# Reading a nanobody interface on a PIG-L family deacetylase

A tryptophan on a helix was the landmark of the site we are going to look at. It belonged to our target, a PIG-L family deacetylase from Nocardiaceae, and it shared the site with a second tryptophan, several acidic loops and the beginning of the chain.

Here is the target sequence: MIDLDDEGTPAHLWTAWGAEHRALEIESCQRLVVVAPHPDDEILGAGGLIALARSNDIPVTVVIVTDGEGAYPGSASYTPRALASLRIEESRRAARVVGAQAPTRLGFPDGAVGSREDELTSALRGVLFRETGPDVWCATTWRNDGHPDHEAVGRATAAACTSSGATLLEFPVWMFQWAHPDDSVVPSDRARTLALPAKIVRTKLAAIDEYSSQTIAASTHPADRPILPPHVLERFAGRSETFFV

And here is the starting nanobody: EVQLVESGGGLVQPGGSLRLSCAASGFTFSSMDLIHWVRRAPGKGEELVARINPFFGATYYADSVKGRFTISADISKNTAYLQMNSLRVEDTAVYYCARQQIIFEGHGMSFSPTHWGQGTLVTVSS

The predicted pose of the binder on its target:
């Protein structure tokens, strides 16, 4: 029998899909907040947006909800504490690459964000306290992305944006693996495409490279297989980013 | 124990139709399940024909069957279906139902090992 160890929906289907959407126009953005469940989500989904915003002197705040300590359960190479320290440093380097200040860390438990979703919503309302009105953009993971932490962060951020009036942008991460473009759960009518100039693409890719704990195997042990192998990264290495608005 | 039981195969003339069923037991369809139809023609390798997420209804079809085959699922019966219309001789194959789960572990997404049915033979011959 063939090995259905499937690499997910082919990336070229998403490229064709993305070409069909209206442009996301950054000119109406006066301030960008990016809320990521784990260190790397902000670069995967919105690294181009961050870099483009910074190239236009738009202030950017990156908020990372967890320290990513739970990425490798059963690892032969990482303890959760060591991994948290490593990913905090990776996130600081990635932020410098895209021109953003060091991320704000919220310290929520990795893998259990949903159990404290109301507390997260309150924290994000605090982050957005002085960030009111639709010219403040807040980008986060899509509420139906699949991963429980991504969905919980998406819901909490949406609630905080409703309170402040900030424009919510939801970026997919895992959707590109498990969904197809014509799937009814995919909100294509809300999709906008941010085109990335070649320089911005190179900046985004350099920021992804700072997350070596996620892209490079720490050992040959199965529990140390990288979270972001080449076929996963392919979906984030293109000339655009997708946001649901 | 997870089991997938295919039925509905048989002999049909070109241009005819068949409906295959895949009855699942040992689990209930969820948003994390993918159900596949895979075929193996005589003397050829395996071809992924169609795939469905039964919960969301998301579908994929091989180019060789688009417009002729329809995959569907009935969650209440825990059963997936492959409606095969406008059959051609080259559709002759053993058709297998297969299941994978979408797994989120740590931060990553992967697919479970595949569970396979025993297959059902479809013969398209004049």

Every structure and outcome described here was computed, and nothing about binding was measured. Residues are numbered sequentially along each chain, with no antibody numbering scheme. Each mutant was made from the running best and compared with it, so try calling the results as we go.

## 1. F104G

We begin in CDR3, where F104G stripped away an aromatic ring. The starting nanobody could not be placed reliably on the target, so its contacts were unknown.

By the model, this mutant was less likely to bind. It could not be placed either, which left no contacts to explain the drop.

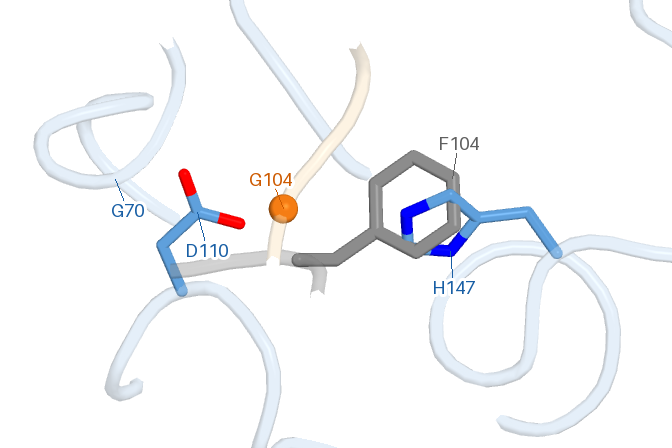
F104G with the old binder laid onto the new pose, showing the old side chain in gray, the new residue in orange and target G70, D110 and H147 in blue. Each close-up shows one of several predicted models, with close polar atoms joined by dashes; only those that persist from model to model count as bonds in the text.

## 2. A98L+I102L

A98L+I102L put two leucines into CDR3, enlarging one side chain and moving the branch point of another. Neither original residue had known target partners.

The pair came out less likely to bind in the prediction. The pose stayed uncertain, and the effects of the two mutations could not be separated.

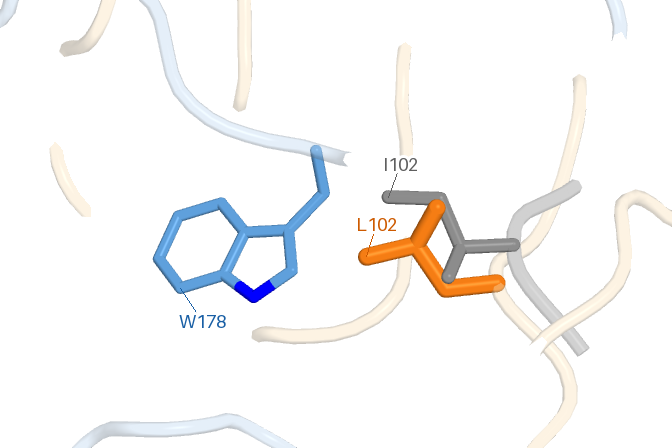
I102L shown with target W178.

## 3. F56V+H107F

F56V+H107F shrank a ring in CDR2 to a small branched group and exchanged a polar ring in CDR3 for a nonpolar one. Again, the old contacts were unknown.

The model judged binding less likely. No dependable arrangement emerged, so neither mutation could be singled out.

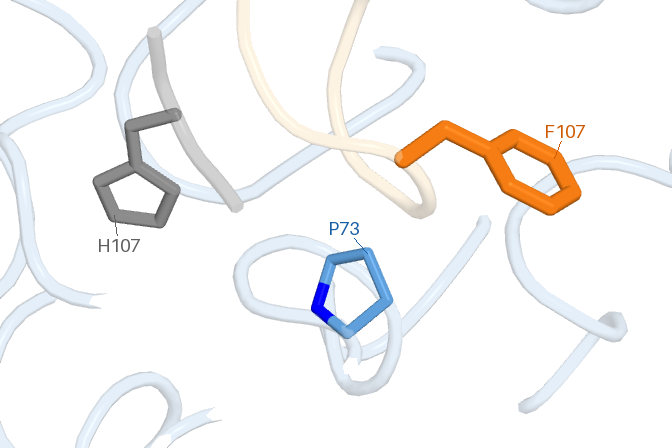
H107F near target P73, with the old binder laid onto the new pose.

## 4. R51S

R51S traded a long, positive CDR2 side chain, whose partners were undetermined, for a short neutral one.

This mutant was predicted to be less likely to bind, and the start remained the running best. Losing a positive charge may have been costly against an acidic site, although there was no trustworthy pose to confirm that.

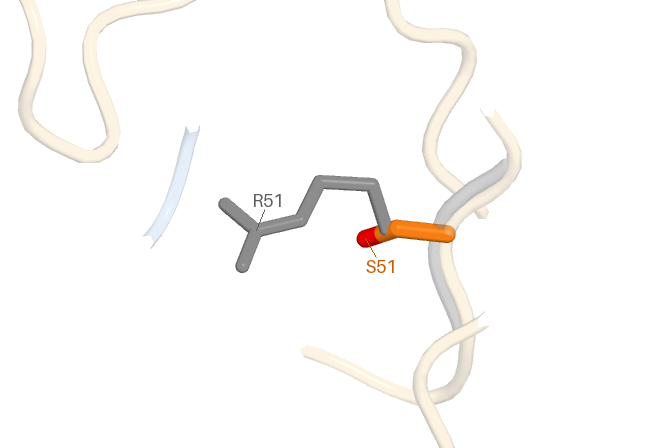
R51S with the old binder laid onto the new pose and no target residue near enough to draw.

## 5. F56Y+A58S

F56Y+A58S added a hydroxyl group to each of two CDR2 side chains, neither of which had assignable contacts.

By the model, the mutant was more likely to bind, and it became the running best. Now we had a pose to read: binder Y56 lay against target V185, and binder S58 against target D183. Hydroxyls plausibly suited this partly polar loop, but the credit belonged to the pair.

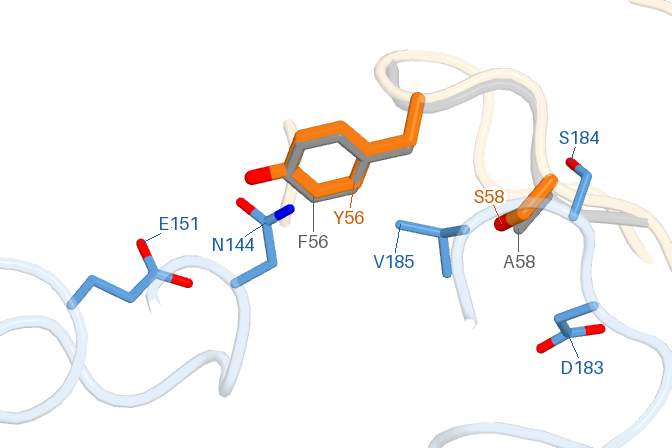
F56Y+A58S among target N144, E151, D183, S184 and V185, with the old binder laid onto the new pose.

## 6. G57D+G106E

G57D+G106E replaced two glycines with acids. Binder G57, in CDR2, had no consistent partner, while the backbone of G106, in CDR3, hydrogen-bonded to target H147.

Binding became far less likely in the model, and the nanobody lost its defined placement. Repulsion from the acidic site could have been responsible, as could crowding where there had been no side chains.

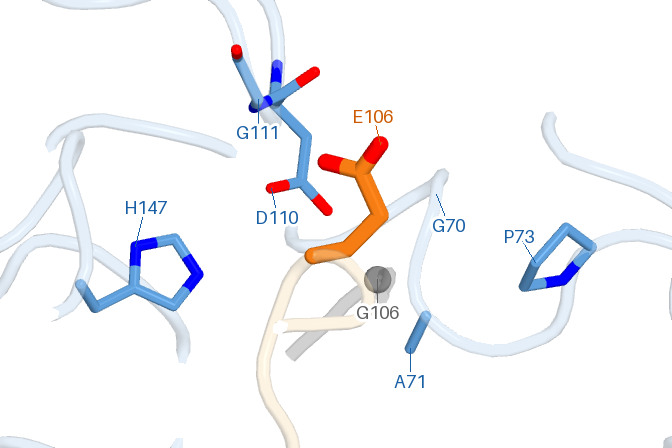
G106E with target G70, A71, P73, D110, G111 and H147.

## 7. N53L

N53L swapped a polar CDR2 residue for a hydrophobic one of similar size. The asparagine had made no lasting contact with the target.

The model found this mutant more likely to bind, so L53 was carried forward with Y56 and S58. The leucine rested on target W178, our landmark tryptophan. Binder S58 also gained hydrogen bonds to the backbone of target S184 and V185, and binder H107 formed a backbone-to-backbone hydrogen bond with target A71. Covering the broad indole ring probably helped settle the nanobody.

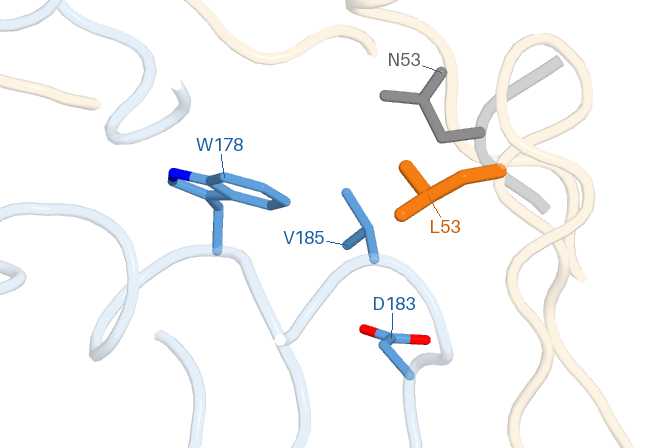
N53L beside target W178, D183 and V185.

## 8. S58I

S58I put a branched hydrocarbon into CDR2. The serine had touched target D183 and V185, hydrogen-bonding to D183 and to the backbone of S184 and V185.

This mutant was far less likely to bind, according to the model, and its pose was unreliable. Isoleucine presumably brought too much bulk while offering no substitute for the hydroxyl.

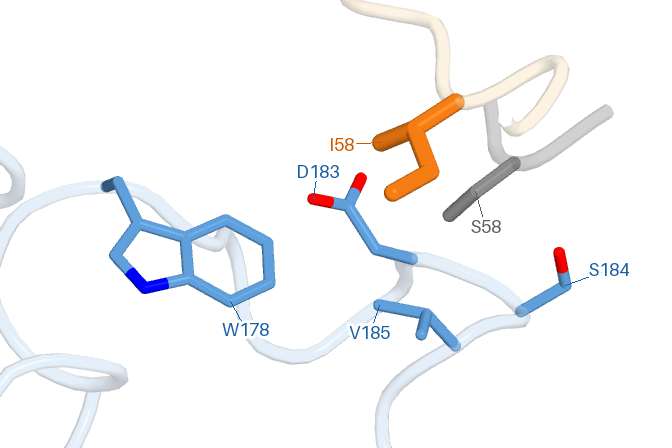
S58I with target W178, D183, S184 and V185.

## 9. S58R

At the same position, S58R introduced a positive charge in place of the serine that bonded to target D183 and the adjoining backbone.

The prediction made it far less likely to bind, with no clear placement. You might have expected a salt bridge, but taken together, the isoleucine and arginine suggested a spot that needed a small side chain.

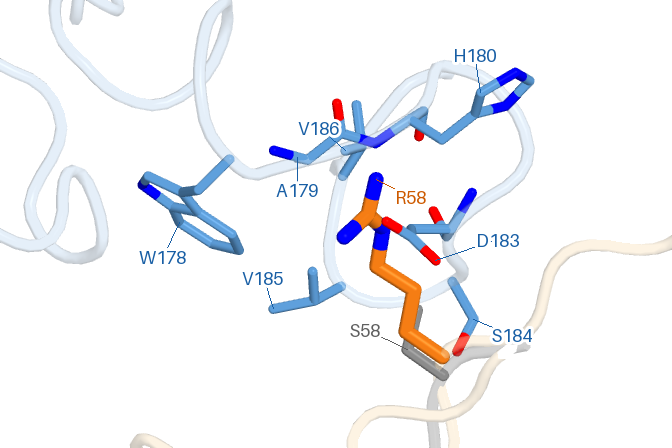
S58R laid onto the earlier design's pose, with target W178, A179, H180, D183, S184, V185 and V186.

## 10. Y56L+G106S

Y56L+G106S changed both CDR2 and CDR3. Binder Y56 had leaned on target V185, and binder G106 had held its backbone hydrogen bond to target H147.

By the model, the combination was less likely to bind. Binder L56 found no stable partner, and S106 only grazed target G70, A71, P73 and I227. Binder F104 picked up target P148, but the bonds from binder S58 and H107 to the target backbone disappeared. Both loops seemed to have shifted, and either mutation could have contributed.

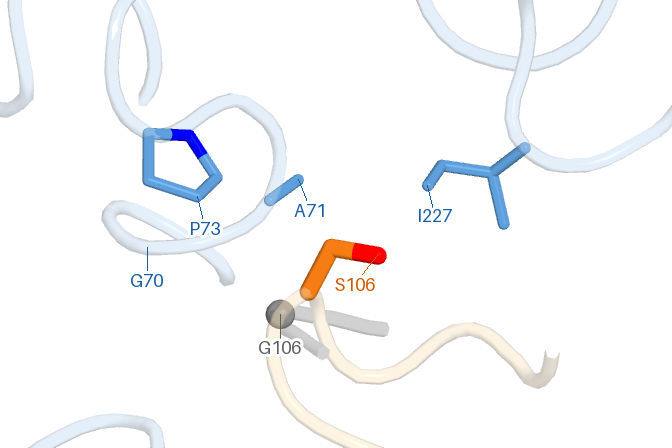
G106S near target G70, A71, P73 and I227.

## 11. G106N

G106N changed that CDR3 glycine alone, adding an amide side chain where the backbone bonded to target H147.

The result was a nanobody less likely to bind in the model. N106 kept that bond and pressed against target A71, and binder F104 again reached target P148. However, binder H107 lost its backbone bond to target A71 and its packing against target D110. My reading is that a side chain here displaced its neighbor, which would also fit the mutants carrying serine or glutamate.

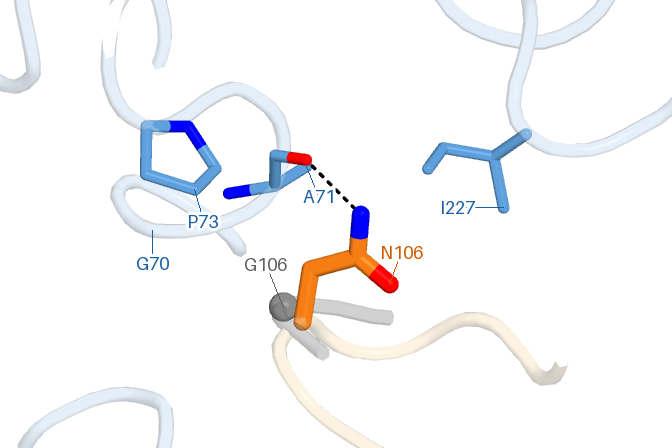
G106N near target G70, A71, P73 and I227.

## 12. F55K

F55K replaced a CDR2 ring that had no persistent target contact with a flexible, positive side chain.

The model rated this mutant far more likely to bind, making it the running best. K55 formed a salt bridge with target E151. Next door, binder Y56 gained contact with target N144 and a hydrogen bond to the backbone of target G146, while the binder's framework E46 bonded to the backbone of target M1.

There were losses too: the bond from binder S58 to target S184, and a salt bridge between binder K66 and target D182. Giving an idle position a complementary charge apparently outweighed them.

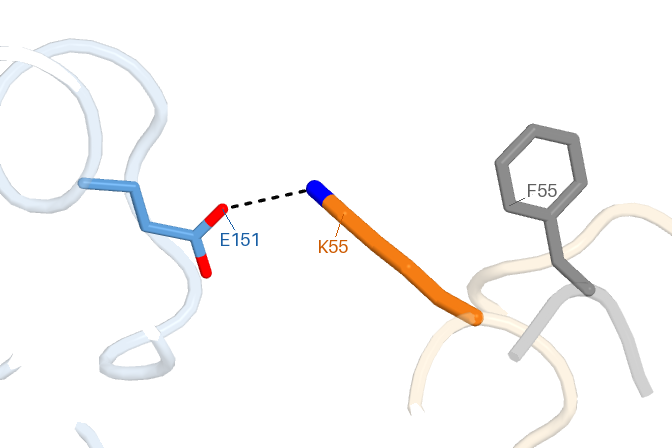
F55K with target E151, the old binder laid onto the new pose.

## 13. F104Y

F104Y added a hydroxyl to a CDR3 ring that had nestled against target G146, H147 and W174.

That small addition left the mutant far less likely to bind, by the model. Y104 kept target G146 and H147 but lost W174. Binder Y56 gave up its bond to target G146 and its packing against E151, and binder E46 lost its bond to target M1. New bonds from binder S58 and T59 to target D183, and contact between S58 and target W178, did not compensate. Perhaps the hydroxyl could not be accommodated without moving the whole nanobody.

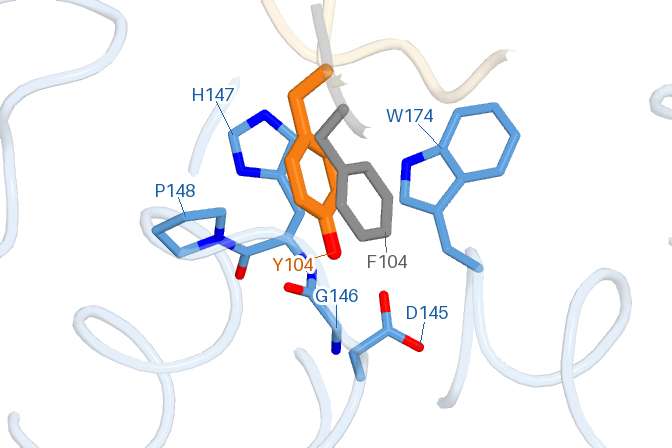
F104Y among target D145, G146, H147, P148 and W174.

## 14. H107W

H107W enlarged another CDR3 ring. The histidine had sat among target H38, G68, A71, D110 and I227, hydrogen-bonding to R87 and D110 and pairing its backbone with that of A71.

Predicted binding became far less likely, and no reliable pose remained. Tryptophan was probably too large for this polar niche, and its ring could not both donate and accept hydrogen bonds as histidine's could.

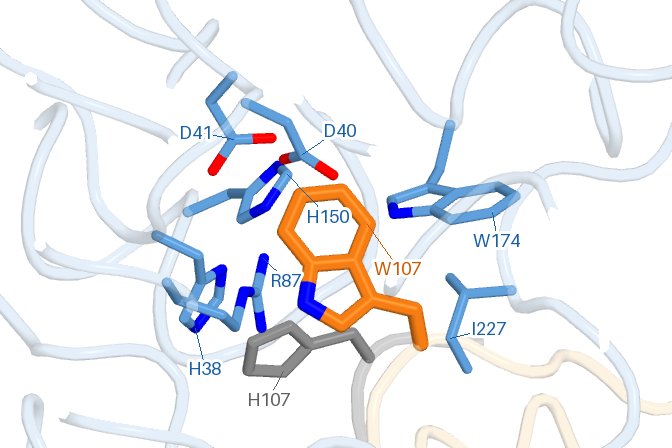
H107W with target H38, D40, D41, R87, H150, W174 and I227.

## What the predictions favored

The best design overall carried N53L+F55K+F56Y+A58S and, by the model, was far more likely to bind than the start.

Here is its sequence: EVQLVESGGGLVQPGGSLRLSCAASGFTFSSMDLIHWVRRAPGKGEELVARILPKYGSTYYADSVKGRFTISADISKNTAYLQMNSLRVEDTAVYYCARQQIIFEGHGMSFSPTHWGQGTLVTVSS

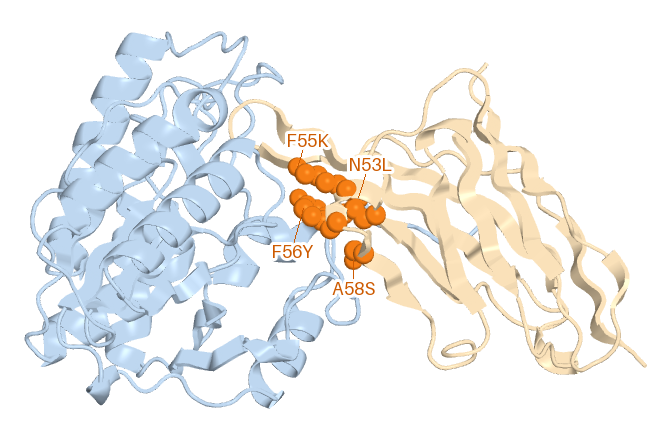
The whole final complex, with the target pale blue, the binder pale orange and the side chains that differ from the start as orange spheres.

Its confidently modelled interface had several parts. Binder H36, V38, E46, Y96, Q100 and W116 held the beginning of the target chain, while binder I102, M109 and F111 gathered around target W178. None of these was mutated alone, so their individual importance remained open.

In CDR2, the predictions favored positive charges at binder positions 51 and 55, facing target D183 and E151, and a hydrophobic leucine at 53 against target W178. They favored tyrosine at 56 together with a small, hydrogen-bonding serine at 58. In CDR3, they preferred phenylalanine at 104 against target W174, glycine at 106 beside target H147, and histidine at 107 bonding to target R87 and D110.

To follow these predictions, avoid bulk at binder positions 58 and 107, a side chain at 106, and either removing or hydroxylating the ring at 104. Be wary of adding acids, although that evidence came from a double mutant. The favored binder covered the target's tryptophans, answered its acids with positive charges, and stayed small where it ran close to the target's backbone.